# Nanobody swaps against a YbjN domain-containing protein

Target, a YbjN domain-containing protein from Actinomycetota: MSDALDPAQLAELERSIDGWLAELLNEYDHIAAVDRDEGDVIRWYVRMIGEEKDFTTVWMTLGQRTLRYETYVMPAPEENERALYENLLRRNEKLTGVHFSIGGEDAVFLRGEMATHLVDKDDIDRILGTVYATVEQCFRSLLAIGFASKFSGN

Starting nanobody, numbered sequentially along its chain: QVQLVESGGGVVQTGDSLMLSCTVSGHTLNTYVPGWFRQTPRKQREFVAAIYWKYDITIYGNSVKGRFTVSRDNAKNMVYLRMNSLKPEDTAVYFCAVNLGDLGPYFEPQAYDYWGQGTQVTVSS

In silico complex, binder last:
């Protein structure tokens, strides 16, 4: 069951997410910063520090019906596009709550969404952890496929 | 305080080459993602090129791919854009920009924290 939040409920959830992200920032060493969008959109930028990908920033956008989250993974591949896209599709079969997709400039994104009325701190924690782990596990492999000439053939 | 200063713009003819430079101060180049954008007289800001930090992967907008080359010199804290086979439609103000960390996709202006003042490139037919 999915219900849209009214403005007061949305403002309360916004304050809750602010607090939860502040707690997670203190709890995890790899969460480096949480910033807010300056405009009308309710959005957080959660910057995480990784070993394989130096930074993974999650954009979290709160709407009346859905919390949407995404991170930019890598540029559009220069080569081996078929192999890369097959790899991404096969990874999607193993993922829960997130999926790879092609976005602007044919860049690769990792995206997901959930019903706004269901969101709690454990959900925010899980979203950030899932995105972080997924990017750390796949980033170098995906670059090695889509930019193979940069990683071999000297 | 990060400052970016572009140089090397000018008036050239169709088919010519030109190299733009961007001097970065206040931070070392090895901690951020540099990119180039251009803005035409009709005010559309267009992605031109970027360098993906760790692996020196270069990315280009479709209209310049094969003609332009982006590079950097970490020791001099400089970013370059070599533009070959210039066309009248390349006429624009070219901006250097940097992104401290990966705040978003390289092709979106809002992913970049700091911008230069721009340098004019005019390509005569």
């Amino acid at each position: 069951m999915s219900d849209a939040l009214d403005p007061a409920q949305l403002a309360e959830l916004e304050r809750s997410i602010d607090g939860w992200l502040a707690e997670l920032l203190n709890e995890y060493d790899h969460i480096a910063a949480v910033d807010r969008d300056e405009g009308d959109v309710i959005r957080w930028y959660v910057r995480m520090i990784g070993e394989e990908k130096d930074f993974t920033t999650v954009w979290m956008t709160l709407g009346q019906r859905t919390l949407r989250y995404e991170t930019y993974v890598m540029p559009a591949p220069e080569e081996n596009e078929r192999a890369l896209y097959e790899n991404l599709l096969r990874r999607n079969e193993k993922l829960t709550g997130v999926h790879f997709s092609i976005g602007g400039e044919d860049a690769v994104f990792l995206r997901g969404e959930m019903a706004t009325h269901l969101v709690d701190k454990d959900d925010i924690d899980r979203i950030l952890g899932t995105v972080y782990a997924t990017v750390e596990q796949c980033f170098r492999s995906l670059l090695a496929i889509g930019f193979a000439s940069k990683f071999s053939g000297n | 305080q990060v400052q970016l200063v572009e140089s090397g713009g000018g008036v050239v003819q169709t088919g010519d080459s030109l190299m733009l430079s961007c001097t970065v101060s206040g931070h070392t180049l090895n901690t951020y993602v540099p990119g180039w954008f251009r803005q035409t007289p009709r005010k559309q800001r267009e992605f031109v090129a970027a360098i993906y930090w760790k692996y020196d992967i270069t990315i280009y907008g479709n209209s310049v791919k094969g003609r332009f080359t982006v590079s950097r010199d970490n020791a001099k804290n400089m970013v370059y854009l070599r533009m070959n086979s210039l066309k009248p439609e390349d006429t624009a103000v070219y901006f250097c920009a940097v992104n401290l960390g990966d705040l978003g996709p390289y092709f979106e202006p809002q992913a970049y924290d700091y911008w230069g003042q721009g340098t004019q490139v005019t390509v005569s037919s």

All structures and binding outcomes here are computed predictions, not measurements.

## Candidate 1

Problem: With the starting nanobody as the parent sequence, what do Y55W in CDR2 and G101D and F107I in CDR3 do?

Solution: Predicted affinity is much lower. In the parent, Tyr55 lies against the target's helical Phe139, Leu143 and Phe151, Phe107 meets target Gly104, Glu105 and Phe109, and Gly101 grazes target Phe55. The candidate cannot be placed reliably, but reshaping two aromatic contacts and adding charge beside a phenylalanine could each contribute.

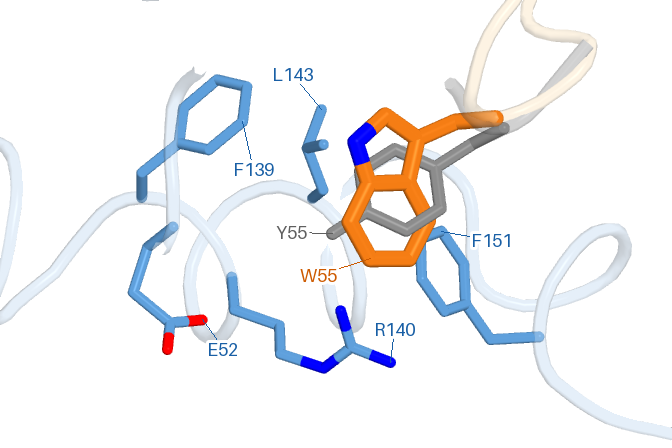
Y55W overlaid on the parent's pose, with the old side chain gray, the new one orange, and target residues including Phe139, Leu143 and Phe151 blue. Here and below, any dashes link polar atoms that lie close in one sampled model; a bond that most other predictions lack is treated as absent in the text.

## Candidate 2

Problem: How do the CDR2 swaps Y52N and I57R fare?

Solution: Predicted binding is greatly reduced. The parent's Tyr52 hydrogen-bonds to target Tyr72 and rests against it and Pro75, while Ile57 touches target Phe147. No dependable complex emerges, though polar replacements plausibly suit these largely nonpolar surfaces poorly.

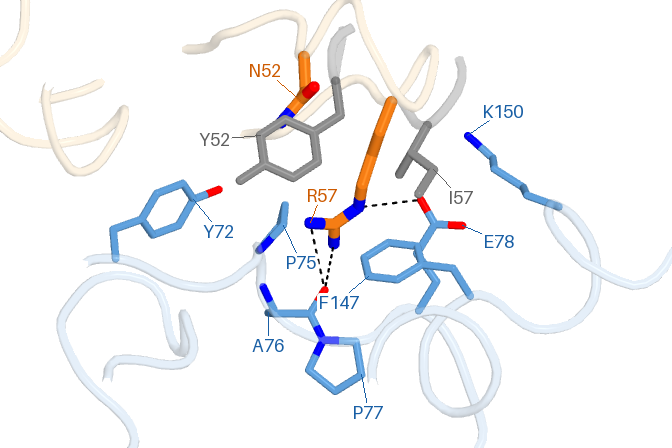
Y52N and I57R with target Tyr72, Pro75 and Phe147.

## Candidate 3

Problem: What follows from L103F and P105R in CDR3?

Solution: The pair is expected to hurt. Binder Leu103 makes a backbone hydrogen bond to target Trp59, and Pro105 nestles among target Trp59, Tyr72 and Phe109. The new geometry is uncertain, but a long, charged arginine seems a poor substitute for a compact ring among aromatics.

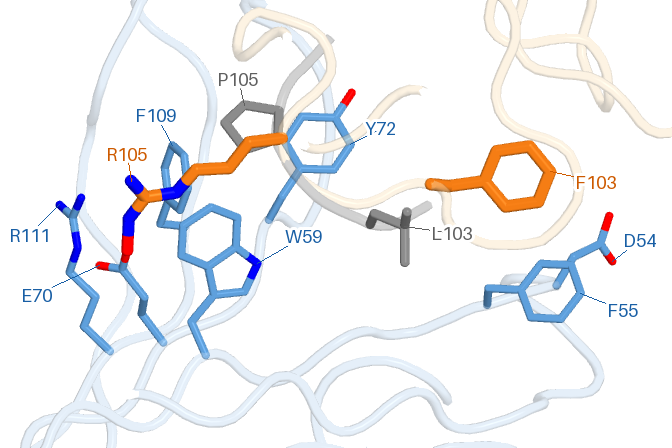
L103F and P105R with target Trp59, Tyr72 and Phe109.

## Candidate 4

Problem: What happens with Y55S in CDR2 and D102R in CDR3?

Solution: Predicted affinity is lower, with no trustworthy pose to inspect. The parent's Asp102 forms a salt bridge with target Lys53, contacts Phe55 and makes a backbone hydrogen bond to Thr57. Arginine might repel that lysine, while serine lacks the ring that binder Tyr55 lays on the helical patch.

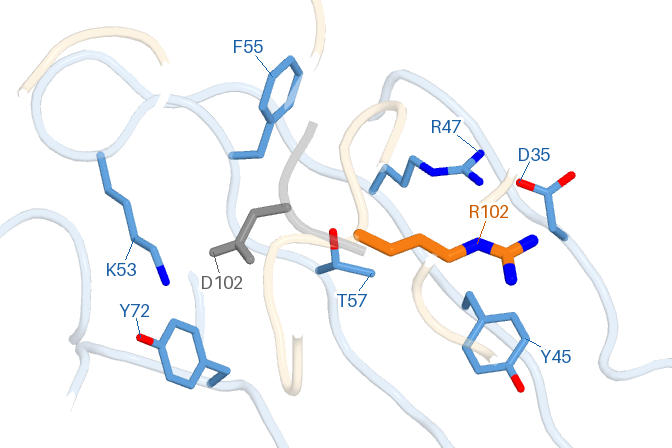
D102R with target Lys53, Phe55 and Thr57.

## Candidate 5

Problem: How does the binder respond to Y52E in CDR2 and E108Y in CDR3?

Solution: Predicted binding is essentially unchanged, and the parent sequence stays. Glu52 gives up the tyrosine's contacts with target Tyr72 and Pro75, while Tyr108 leans on target Trp59, which Glu108 only brushed. Either gain offsets loss, or neither matters much.

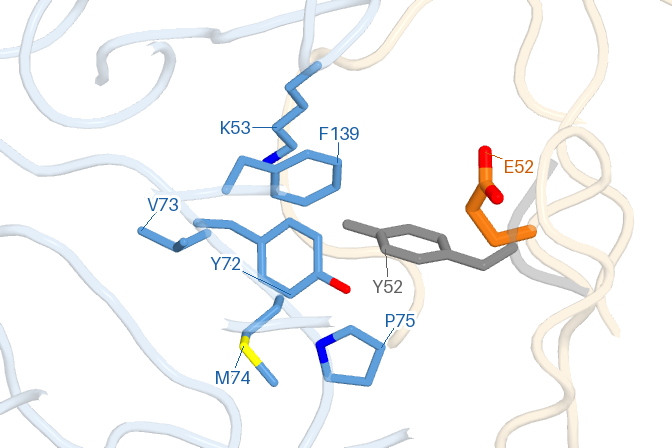
Y52E with target Tyr72 and Pro75.

## Candidate 6

Problem: What is the effect of Y52R and I59F in CDR2?

Solution: Predicted affinity is far lower. Both original side chains touch target Pro75, so positive charge and extra bulk may disturb the fit around it. Without a reliable model of the complex, that remains a guess.

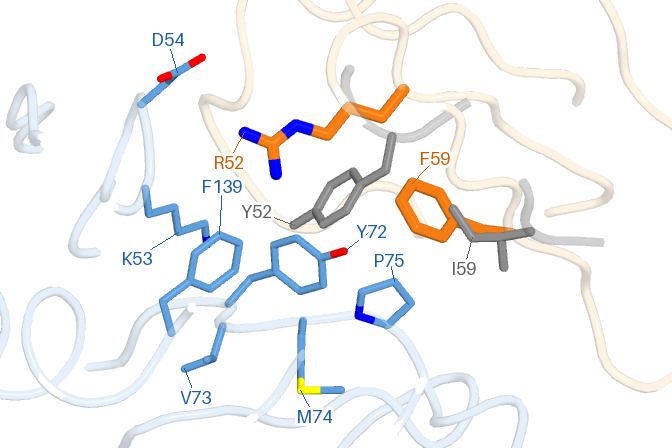
Y52R and I59F with target Lys53, Tyr72 and Pro75.

## Candidate 7

Problem: What do D56E in CDR2 and P105E in CDR3 bring?

Solution: They are expected to hurt considerably, and the binder's placement becomes uncertain. Its Asp56 only skims target Lys150, and glutamate preserves that charge. P105E is the likelier culprit since, as in candidate 3, it puts a charge where proline met the target's aromatic rings.

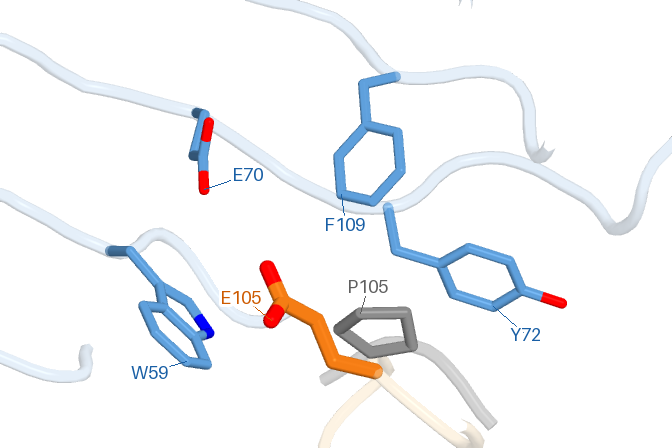
P105E with target Trp59, Glu70, Tyr72 and Phe109.

## Candidate 8

Problem: How do G104L and E108G in CDR3 compare with the parent sequence?

Solution: Predicted binding is reduced. Gly104 lightly touched target Trp59 and Tyr72, whereas Leu104 meets target Thr57. Gly108 has no lasting contact. Binder Leu103 now reaches target Tyr72 and Pro75, and binder Phe107 reaches Tyr72, while binder Tyr52 loses both partners. The loops seem to settle into a less favorable arrangement.

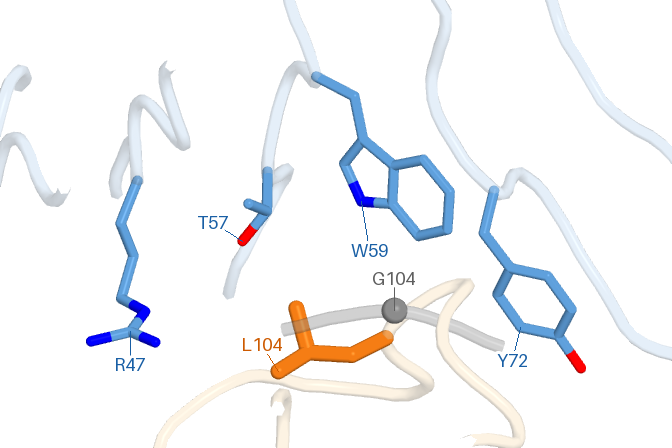
G104L with target Thr57, Trp59 and Tyr72.

## Candidate 9

Problem: What results from D56I in CDR2 with G104R and Y106M in CDR3?

Solution: Predicted affinity is lower. The parent's Asp56 and Gly104 make only glancing contacts, but Tyr106 sits against target Tyr72 and Pro75. Losing that ring or crowding the loop with arginine could be responsible, though the modelled complex is too uncertain to say.

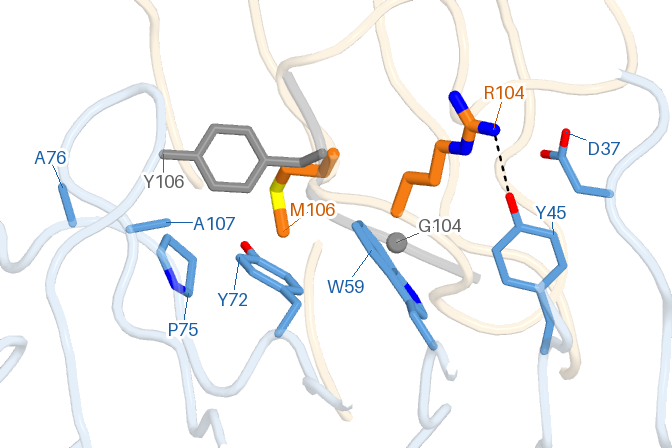
G104R and Y106M with target Trp59, Tyr72 and Pro75.

## Candidate 10

Problem: What about I59F in CDR2 with Y106F in CDR3?

Solution: Predicted binding is reduced, and no clear pose is found. Binder Ile59 and Tyr106 both contact target Pro75. I59F also appeared in candidate 6, suggesting that a ring fits poorly there, but the lost hydroxyl of Tyr106 may matter too.

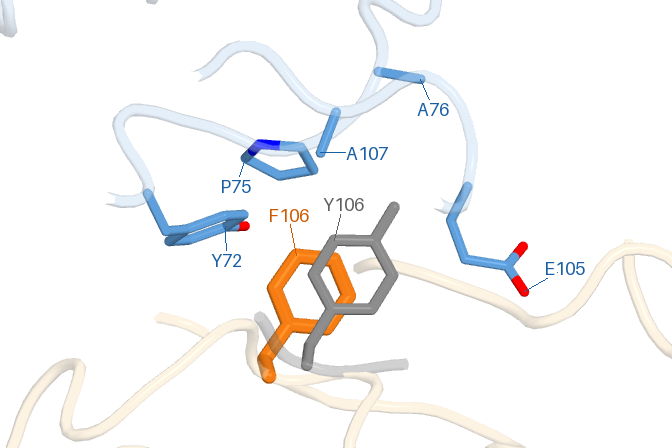
Y106F with target Tyr72, Pro75 and Glu105.

## Candidate 11

Problem: How do Y52I and K54H in CDR2 combine with G104F in CDR3?

Solution: Predicted affinity is about level, so the swaps are not kept. Ile52 retains target Pro75 but loses Tyr72. Two salt bridges disappear, binder Lys54 to target Asp54 and binder Asp102 to target Lys53. Phe104 gains contact with target Tyr45 and Trp59, and this aromatic packing may compensate.

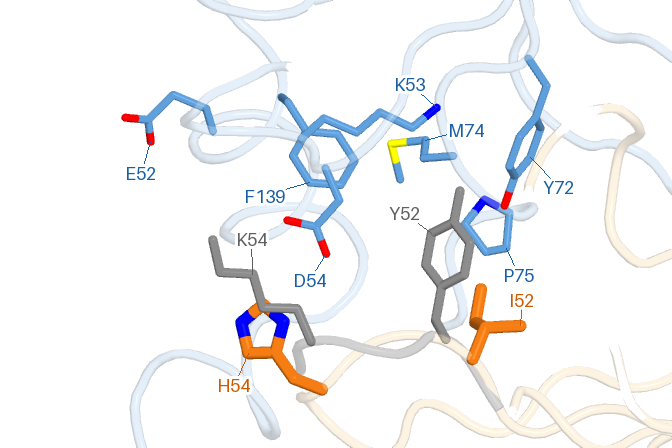
Y52I and K54H with target Asp54, Tyr72 and Pro75.

## Candidate 12

Problem: What comes of T31I in CDR1 with D102E and Q110K in CDR3?

Solution: Predicted affinity is much higher, and this becomes the parent sequence. Glu102 keeps the aspartate's interactions with target Lys53, Phe55 and Thr57 and, being one carbon longer, also reaches Tyr72. Where Gln110 merely grazed target Trp59, Lys110 forms a salt bridge with target Asp37, despite the like charge of target Arg43 nearby. Position 31 makes no steady contact either way. The CDR3 swaps are the plausible contributors, but neither is tested alone.

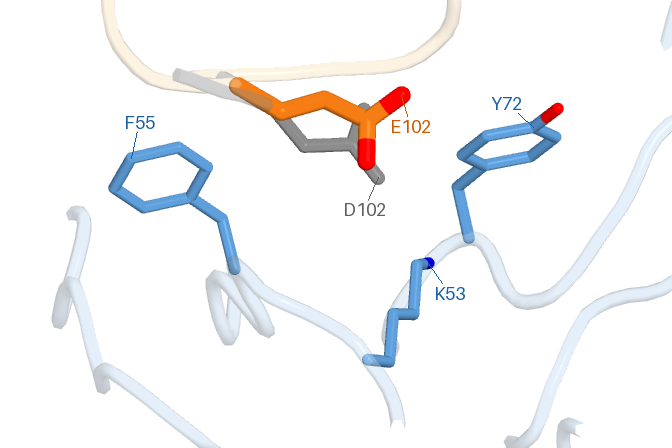
D102E with target Lys53, Phe55 and Tyr72.

## Candidate 13

Problem: What do V33I in CDR1 and G104A in CDR3 do?

Solution: Predicted binding is improved, and both swaps carry forward. Ala104 sets a methyl group against target Trp59, which glycine scarcely reached, and may also stiffen the loop. Position 33 stays off the interface, so any contribution from it is presumably indirect.

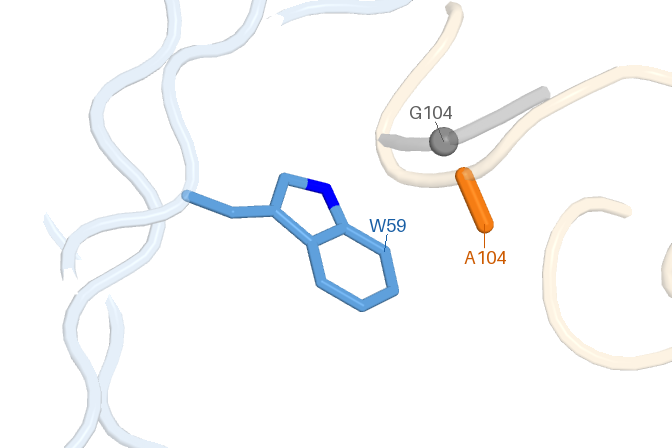
G104A with target Trp59.

## Candidate 14

Problem: How do Y32S in CDR1 and L100G in CDR3 fare?

Solution: Predicted binding is sharply reduced. Ser32 loses the tyrosine's packing against target Asp54 and Phe55, while position 100 still just brushes Phe55. New contacts from binder Tyr52 to target Phe139 and from binder Lys54 to the backbone of target Glu51 apparently cannot offset the missing ring or a looser CDR3.

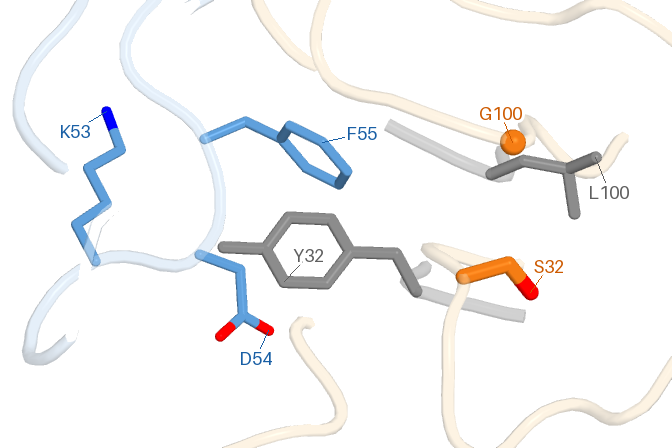
Y32S and L100G with target Asp54 and Phe55.

## Candidate 15

Problem: What happens with P34L in CDR1 and T58P in CDR2?

Solution: The pair is expected to help and joins the parent sequence. Direct contacts hardly explain why: position 34 has no steady partner, and position 58 trades a faint touch on target Lys150 for one on Phe147. The binder may instead sit differently, since its framework Phe47 now meets target Glu105, to which its Asn62 makes a backbone hydrogen bond. Binder Tyr52 leaves target Tyr72 for Phe139, and binder Tyr32 releases target Asp54.

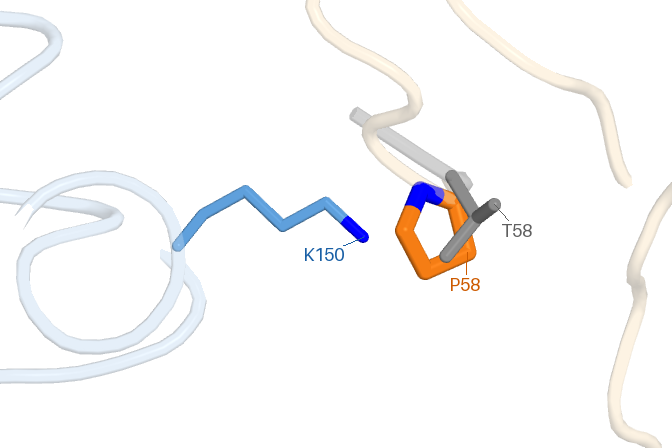
T58P with target Lys150.

## Candidate 16

Problem: What is the effect of P58V in CDR2 and A104V in CDR3?

Solution: Predicted affinity is lower. Val104 touches target Tyr45 as well as Trp59, but Val58 has no stable contact, and the previous shift largely reverses. Binder Tyr52 returns from target Phe139 to Tyr72, binder Asn62 loses its bond to target Glu105, and binder Tyr55 loses target Leu143. Proline may have been holding CDR2 in shape, although bulk at 104 could also move the binder.

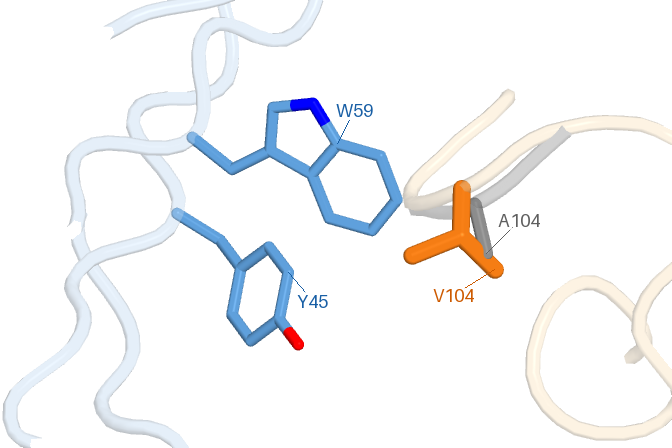
A104V with target Tyr45 and Trp59.

## Candidate 17

Problem: What follows from Y52F in CDR2 and N99A in CDR3?

Solution: Predicted affinity is higher, and both swaps are kept. Phe52 rests on target Phe139 as the tyrosine did, and position 99 remains without steady contact, so the contacts leave the gain unexplained. With its hydrogen bond to target Tyr72 already gone, the hydroxyl may have been a burden in nonpolar surroundings.

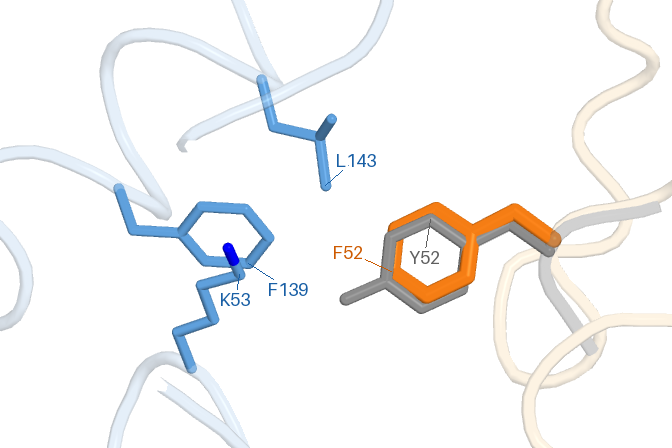
Y52F with target Phe139 and Leu143.

## What this target wants from a binder

Candidate 17 is the best design, with far higher predicted affinity than the start. It carries T31I, V33I, P34L, Y52F, T58P, N99A, D102E, G104A and Q110K.

Its sequence: QVQLVESGGGVVQTGDSLMLSCTVSGHTLNIYILGWFRQTPRKQREFVAAIFWKYDIPIYGNSVKGRFTVSRDNAKNMVYLRMNSLKPEDTAVYFCAVALGELAPYFEPKAYDYWGQGTQVTVSS

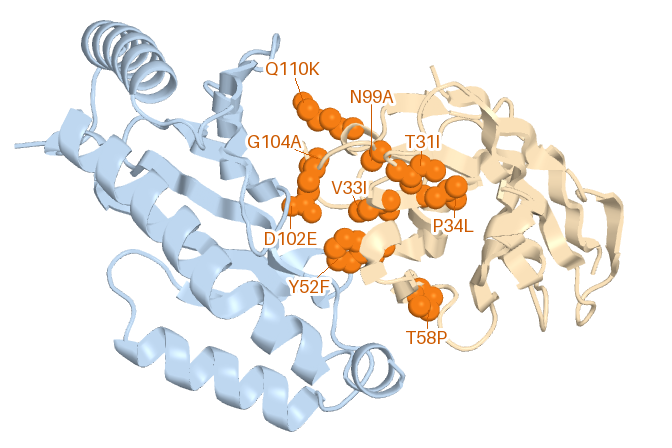
The final complex, with the target pale blue, the binder pale orange and side chains that differ from the start as orange spheres.

The predictions favor a largely nonpolar CDR2 face. In the confidently modelled final complex, binder Phe52, Tyr55 and Ile57 cover the target patch of Phe139, Leu143, Phe147 and Phe151, while binder Ile59 meets target Pro75. In CDR3, compact Ala104 and Pro105 and aromatic Tyr106 and Phe107 fit around target Trp59, Tyr72, Pro75 and Phe109. CDR1 adds the ring of Tyr32 on target Phe55.

Around this core, the predictions favor complementary charges: binder Glu102 with target Lys53, binder Lys110 with target Asp37, binder Lys54 with target Asp54, and binder Asp56 with target Lys150. Leu34 and Pro58 are favored as a pair, perhaps for loop shape.

They disfavor candidates with a charge at binder position 105, arginine at 52, 57 or 102, serine in place of Tyr32 or Tyr55, or phenylalanine at 59. No candidate with anything larger than alanine at 104 improves predicted binding. Because every swap comes with others, these preferences for single positions remain inferences.